Scientist: The target is the sulfur carrier subunit of molybdopterin synthase from a Planctomycetaceae bacterium: MNVQIRLFAAARDVAGCDRVEVLLPDMATAADLRTAISKQYPKLDASIRHSLLAINNQYADDATIIPANADIAWIPPVSGG

The starting binder is a nanobody: QVQLVESGGGLVQAGGSLRLSCAASGSISSFELLGWYRQAPGKQRELVAVIVDGAPTRYADSVEGRSTISSDNAKNTVYLQLSSLKPEDTAVYYCNAERPIDYSSDDPYNYWGQGTQVTVSS

Modelled complex:
């Protein structure tokens, strides 16, 4: 499945865009998404390490299954990156 | 274009409270992110609180339970309420806002205010 992530702050600056599309297997978790971002957008790896992912107005833990057509936002990290 | 102007800073005793305001010169309803950052002398700027459309409000651990961020779209204003202030909260506080990138326009998508000083004395 193909998902879109909204970027903010340093991630937006590094990517040069406000949204990225990531290809995932069906029933992928938030952990799988973090791994896929690191592989498909290596420049964003530092930004994702300390950031939160919000999925459909809730912060996701690593085990959260990503729904189809999810609204996914990359929330700026606290202090240090 | 939008300009952000912070106010409400000042000198306050430890244990006290302040309400910071960030007045925008234009509509804030189109912004996806509204936030407050702070920078103490010799330190990196750090997130204090942020509202992102479609996400729960986020606070830095250092201020969680002692701060509230909010917005009033009718007044085009973002607020940061700080309570139980500590000397380590001393910093310049900056308002930040981001909107979706409009690739057909040269308008900025990331806006910062000039900052308001908060000084907490013991």
């Amino acid at each position: 499945m193909n998902v879109q992530i909204r970027l903010f702050a340093a991630a937006r600056d590094v990517a040069g865009c406000d949204r990225v599309e990531v290809l995932l297997p069906d029933m992928a978790t938030a952990a799988d998404l973090r791994t896929a971002i690191s592989k498909q957008y290596p420049k964003l790896d530092a930004s994702i390490r300390h950031s939160l992912l919000a999925i459909n107005n809730q912060y996701a833990d690593d085990a959260t299954i990503i729904p189809a057509n999810a609204d996914i936002a990359w929330i700026p990290p606290v202090s240090g990156g | 274009q939008v300009q952000l102007v912070e106010s409400g800073g000042g000198l306050v005793q430890a244990g006290g409270s302040l309400r910071l305001s960030c007045a925008a010169s234009g509509s804030i309803s189109s912004f996806e992110l509204l936030g407050w950052y702070r920078q103490a002398p010799g330190k990196q700027r750090e997130l204090v609180a942020v509202i992102v459309d479609g996400a729960p409000t986020r606070y830095a651990d250092s201020v969680e339970g002692r701060s509230t961020i909010s917005s009033d779209n009718a007044k085009n204003t973002v607020y940061l309420q700080l309570s139980s202030l500590k000397p380590e909260d001393t910093a310049v506080y900056y308002c930040n806002a981001e909107r979706p990138i409009d690739y057909s326009s040269d308008d900025p998508y990331n806006y910062w205010g000039q900052g308001t000083q908060v000084t907490v004395s013991s």

Where does it sit?

Colleague: Across a nonpolar patch formed by target F8, L52, I75, P76 and V78, and a charged region including R6, R12, D13, D18 and R19. Numbering runs sequentially along each chain, without an antibody scheme. All structures and binding changes here are computed, not measured.

Scientist: The first variant is L33P/R58H/R99I. Binder L33 touches target F8 and P76, R58 touches target L52 and V78, and R99 has a backbone hydrogen bond with target R12. What happens to affinity?

Colleague: It is predicted to fall sharply, with no reliable placement of the binder. Proline may distort the backbone and histidine may lack arginine's reach, but their effects can't be separated.

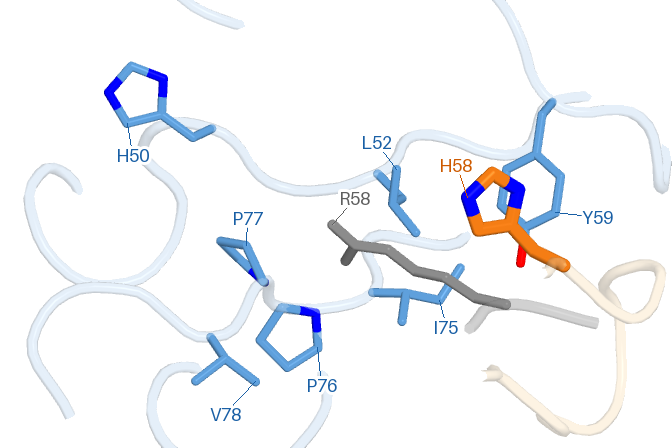
Binder R58H near target L52 and V78, with the old side chain gray, the new one orange and target residues blue. These views use one predicted model apiece and draw its polar contacts as dashes; the text goes by what most predictions agree on, which may be fewer bonds.

Scientist: In E32H/D53L/A55G, the original E32 forms salt bridges with target R6, R12 and R19, while D53 and A55 make backbone hydrogen bonds to target R6 and N57. True or false: this variant binds less tightly than the start.

Colleague: True, far less tightly in the prediction, which settles on no clear pose. Removing two acids beside an arginine-rich surface plausibly costs electrostatic attraction.

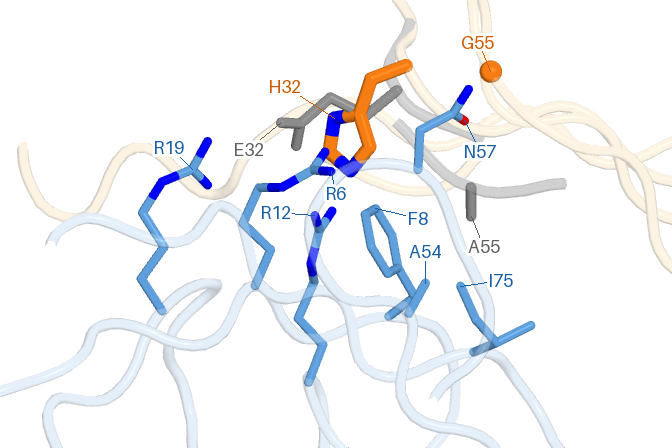
E32H/A55G laid onto the earlier pose, near target R6, R12, R19 and N57.

Scientist: Take G54M/P56R/I101F. Binder G54 bonds backbone to backbone with target N57, P56 rests against target N57, Q58 and Y59, and I101 against target R12, C17 and D18. Does the association weaken or strengthen?

Colleague: The modelled association weakens greatly, leaving the new contacts uncertain. Glycine and proline have unusual backbone preferences, so replacing both may reshape the binder's CDR2 loop.

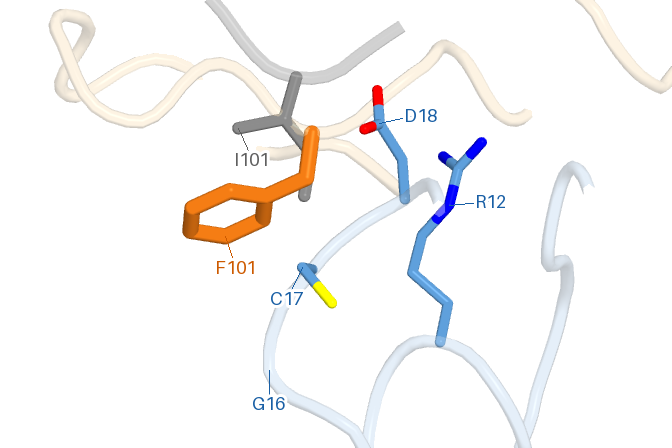
I101F laid onto the earlier pose, near target R12, C17 and D18.

Scientist: D53W/P56Q/P100H changes the aspartate by target R6, the proline against target Y59, and a proline grazing target D18. Would that be a step backward?

Colleague: Yes, predicted binding is much worse, and no dependable complex emerges. Tryptophan may be too bulky here, or losing two prolines may loosen the loops.

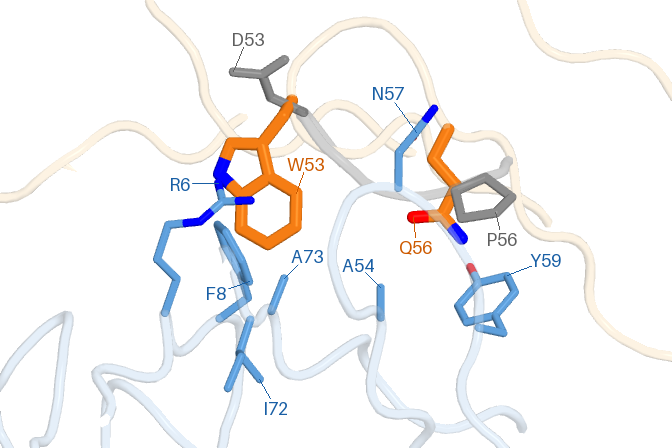
D53W/P56Q laid onto the earlier pose, near target R6, N57 and Y59.

Scientist: With G54S/A55L/P100N, the first two original residues hydrogen-bond to target N57, and P100 skims target D18. Tell me whether binding is affected.

Colleague: It seems to be: computed binding drops steeply, and the binder's position is unresolved. The CDR2 turn may need small residues in this arrangement, though P100N could also contribute.

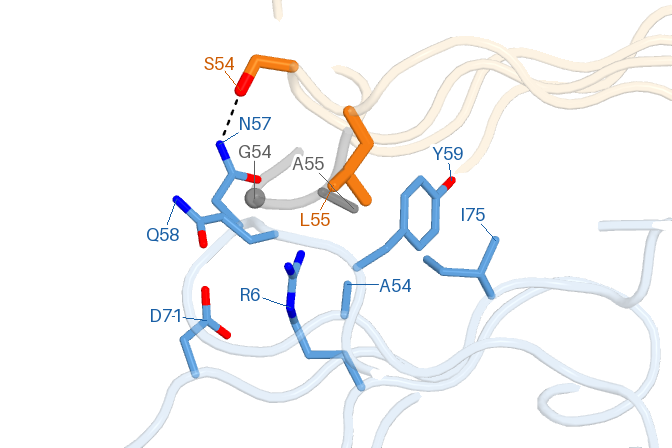
G54S/A55L near target R6, N57 and I75.

Scientist: A55I alone enlarges the alanine that touches target I75 and bonds through its backbone to target N57. What does that do to affinity?

Colleague: It reduces predicted affinity, with no trustworthy pose to inspect. A branched side chain may crowd the turn, even with a nonpolar neighbor available.

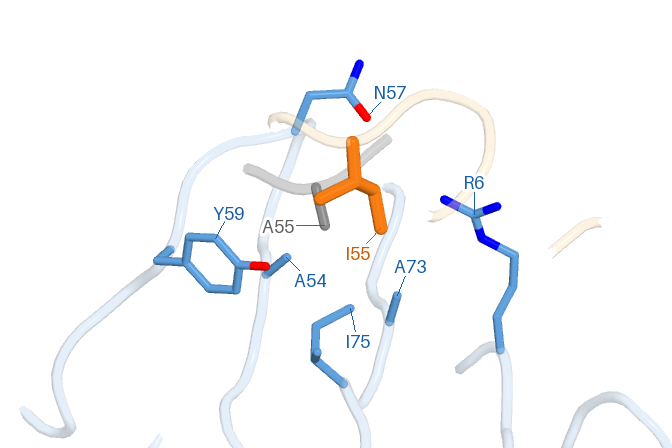
A55I near target N57 and I75.

Scientist: Consider L33Y/I101E/Y109T. Binder L33 lies against target F8 and P76, I101 against target R12, C17 and D18, and Y109 touches target R12 and hydrogen-bonds to D13. True or false: this binds less tightly than the start.

Colleague: False; it is predicted to bind more tightly and becomes the current lead. Y33 keeps the same partners, E101 retains contact and a backbone bond with target D18, and T109 hydrogen-bonds to target R12. Binder E32 loses its bridge to target R12, and binder E98 its contact with target F8. Tyrosine's ring may fit the target's rings better, and polar residues may suit the charged region, but no replacement earns the credit alone.

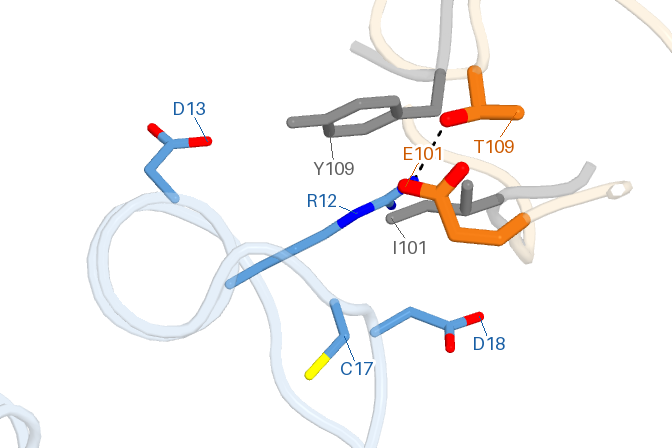
I101E/Y109T near target R12, D13 and D18.

Scientist: On that lead, N110R replaces an asparagine with no consistent target contact. Does it weaken or strengthen the association?

Colleague: It strengthens the predicted association and is carried forward. R110 forms a salt bridge with target D13 and hydrogen-bonds to the backbone of target A9. The longer side chain reaches new partners, which apparently outweighs having the target's positive R12 nearby.

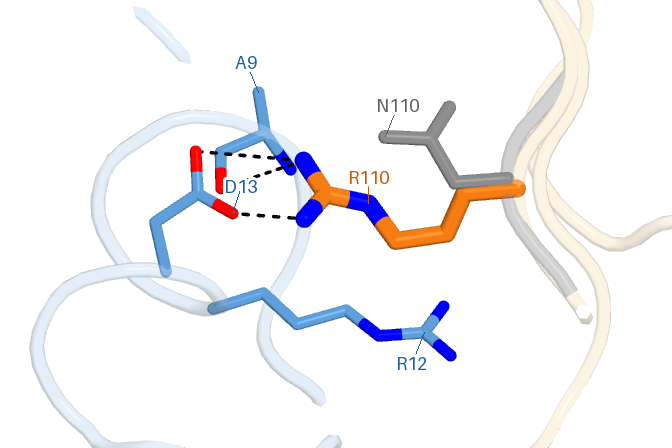
N110R near target A9, R12 and D13.

Scientist: Y33V replaces the tyrosine lying against target F8 and P76. Would that set the binder back?

Colleague: Yes, expected binding worsens greatly, and the pose becomes uncertain. Leucine and tyrosine both reach that patch; valine, shorter and branched near the backbone, probably cannot fill the space.

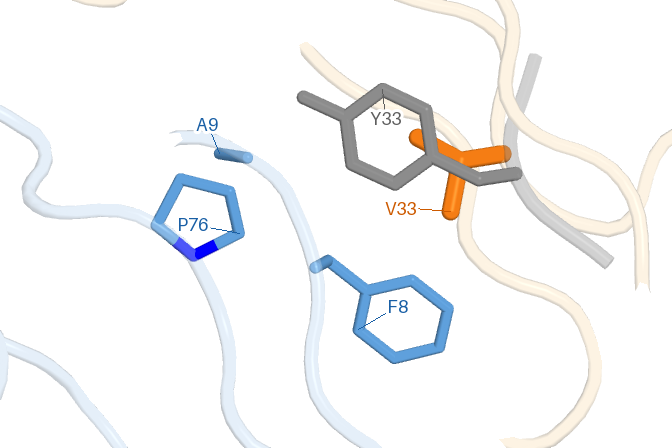
Y33V near target F8 and P76.

Scientist: In F31L/P56I/R99Y, binder F31 has no lasting contact, P56 touches target N57, Q58 and Y59, and R99 has its backbone bond to target R12. Tell me whether binding changes.

Colleague: It seems to: predicted binding improves greatly, making this the current lead. I56 nestles among target A54, N57, Y59 and I75, Y99 keeps the backbone bond, and L31 stays unengaged. Binder framework residue E46 gains a hydrogen bond to target S79, while binder positions 53 to 55 lose their backbone bonds to target R6 and N57, and binder E32 sits near the like-charged target D18. Isoleucine may let CDR2 resettle around better nonpolar packing, though its contribution isn't isolated.

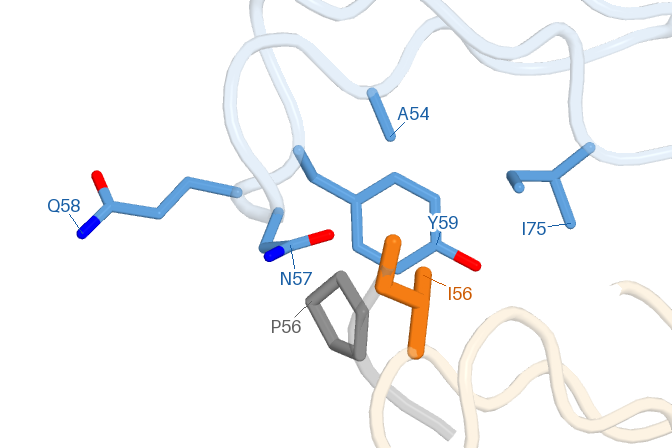
P56I near target A54, N57, Y59 and I75.

Scientist: Y33D puts an acid in place of the ring contacting target F8 and P76. How does affinity respond?

Colleague: Computed affinity falls far below the current lead's, without a convincing pose. Aspartate is short and costly to strip of water, so it likely suits this nonpolar patch poorly.

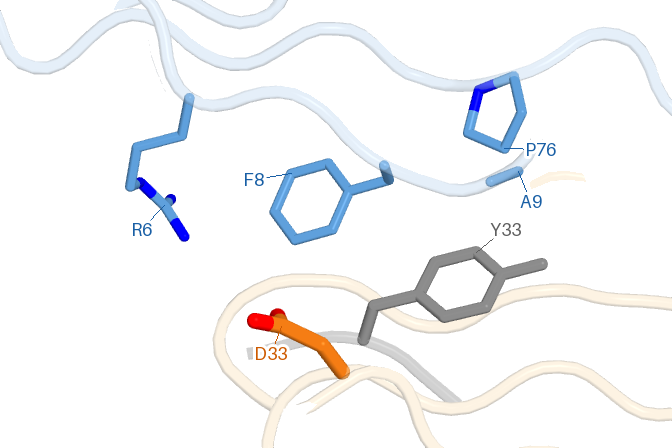
Y33D near target F8 and P76.

Scientist: Binder R58 now hydrogen-bonds to the backbones of target H50, I75 and P76, and lies along L52, I75 and V78. True or false: R58P binds less tightly than the current lead.

Colleague: True, by a wide predicted margin, and the binder can't be placed reliably. Proline offers neither arginine's reach nor its hydrogen-bond donors, and may also disturb the binder's backbone.

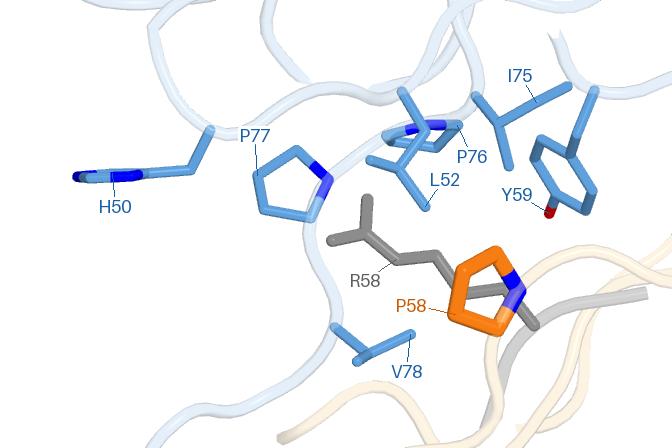
R58P laid onto the earlier pose, near target H50, L52, I75, P76 and V78.

Scientist: A55G/R58H/S105A changes that same arginine, plus two binder residues currently without stable target contacts. Is the association weaker or stronger?

Colleague: Much weaker in the prediction, with no settled pose. Losing the arginine's bonds to the target backbone is the likeliest cause, although glycine could also make CDR2 too flexible.

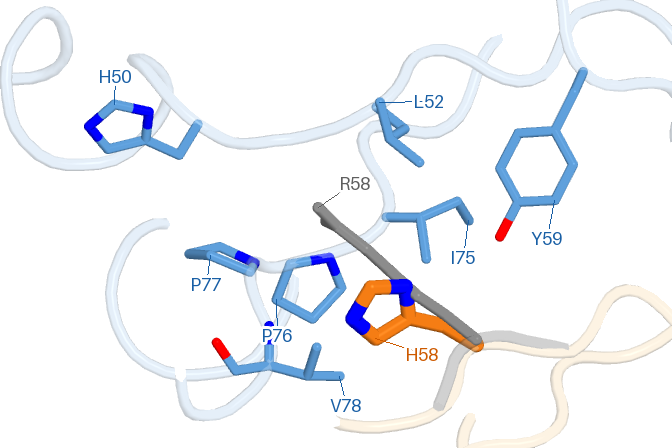
R58H laid onto the earlier pose, near target H50, I75 and P76.

Scientist: E32K reverses the charge of a residue that bridges to target R6 and R19 and touches F8, but also sits near target D18. Is that a step backward?

Colleague: Yes, a large one for modelled binding, and the new contacts can't be trusted. Repulsion from the two target arginines probably outweighs anything lysine could gain from the aspartate.

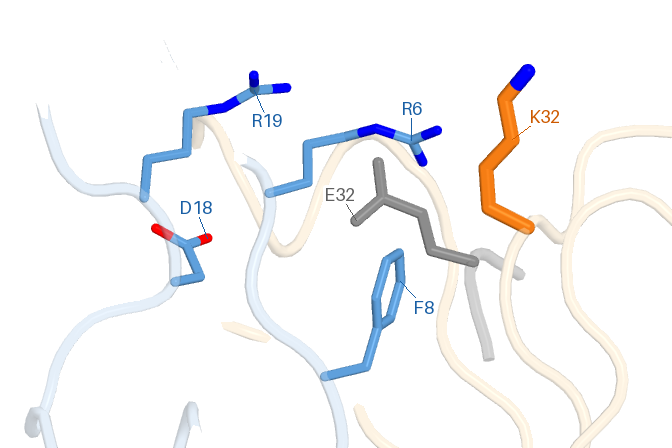
E32K near target R6, F8, D18 and R19.

Scientist: For V52E/T57Q/Y59V, binder V52 touches target F8 and I75, T57 has a backbone bond to target Y59, and the binder's own Y59 brushes target V78. Tell me whether this affects binding.

Colleague: Apparently so: predicted binding weakens severely, and no clear arrangement emerges. Burying glutamate against nonpolar side chains is a plausible cause, though the other replacements may share the blame.

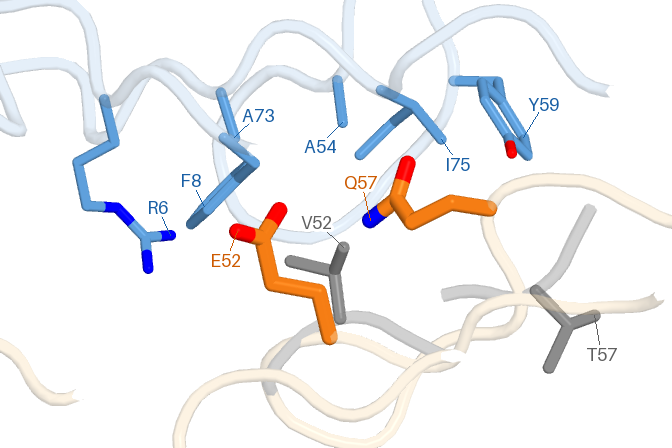
V52E/T57Q laid onto the earlier pose, near target F8, Y59 and I75.

Scientist: Now D53S/I56L/R58W. In the current lead, D53 forms a salt bridge with target R6, I56 contacts target A54, N57, Y59 and I75, and R58 bonds to the target backbone. What happens to affinity?

Colleague: It is predicted to drop sharply. S53 makes a hydrogen bond to target R6 in place of the bridge, and L56 keeps only target Y59 and I75. W58 touches target L52 and V78 without the backbone bonds. Binder E46 and L47 also lose contacts with the target's tail at V78 and S79. Nonpolar bulk seems a poor substitute for arginine's bonding, but these losses come together.

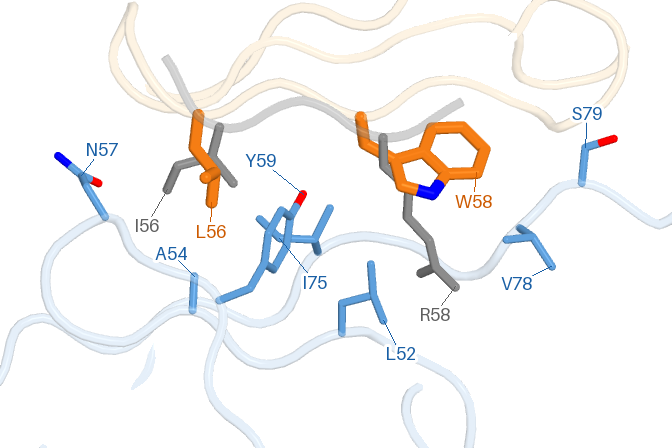
I56L/R58W near target L52, Y59, I75 and V78.

Scientist: T109P replaces the threonine that hydrogen-bonds to target R12. True or false: binding is less tight.

Colleague: True, it is expected to be far less tight. P109 only grazes target R12, and binder E46 and L47 lose their hydrogen bonds to target S79. Proline removes the hydroxyl and constrains the backbone, and the distant losses suggest that the whole binder shifts.

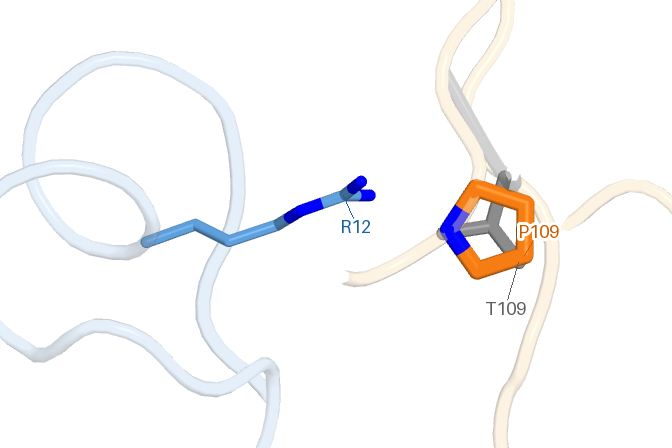
T109P beside target R12.

Scientist: In D53Q/Y99E/E101H, binder D53 pairs with target R6, Y99 has a backbone bond to target R12, and E101 now bridges to target R12 while bonding to D18. Does the association weaken or strengthen?

Colleague: The computed association weakens greatly, with no credible pose. Giving up two salt bridges may explain it, and the new glutamate at binder position 99 apparently doesn't compensate.

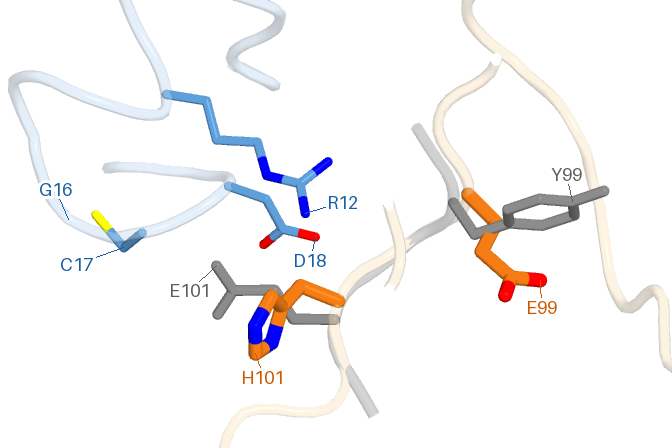
Y99E/E101H near target R12, C17 and D18.

Scientist: Which design comes out best overall?

Colleague: The one carrying F31L/L33Y/P56I/R99Y/I101E/Y109T/N110R. Its interface is confidently modelled, and it is predicted to bind far better than the start. Its sequence is: QVQLVESGGGLVQAGGSLRLSCAASGSISSLEYLGWYRQAPGKQRELVAVIVDGAITRYADSVEGRSTISSDNAKNTVYLQLSSLKPEDTAVYYCNAEYPEDYSSDDPTRYWGQGTQVTVSS

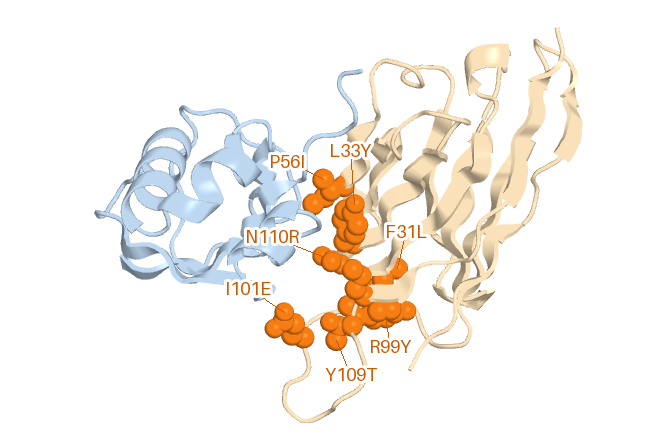
The final complex, with the target pale blue, the binder pale orange and side chains that differ from the start as orange spheres.

Scientist: So what does this target want from a binder?

Colleague: The predictions favor nonpolar side chains that fill its hydrophobic patch: binder Y33 against target F8 and P76, V52 against target F8 and I75, and I56 against target Y59 and I75. Arginine at binder position 58 both lies along that surface and bonds to the target backbone, while framework E46 and L47 hold the target's tail.

In the charged region, they favor acids at binder positions 32, 53, 98 and 101, facing target R6, R12 and R19. Binder T109 supplies a hydrogen bond to target R12, and R110 reaches target D13. Single replacements support the choices at binder positions 32, 33, 58, 109 and 110; the rest depend on grouped replacements or modelled contacts.

The predictions argue against short or acidic residues at binder position 33, a positive charge at 32, proline at 58 or 109 and, at least in the starting loop, extra bulk at 55.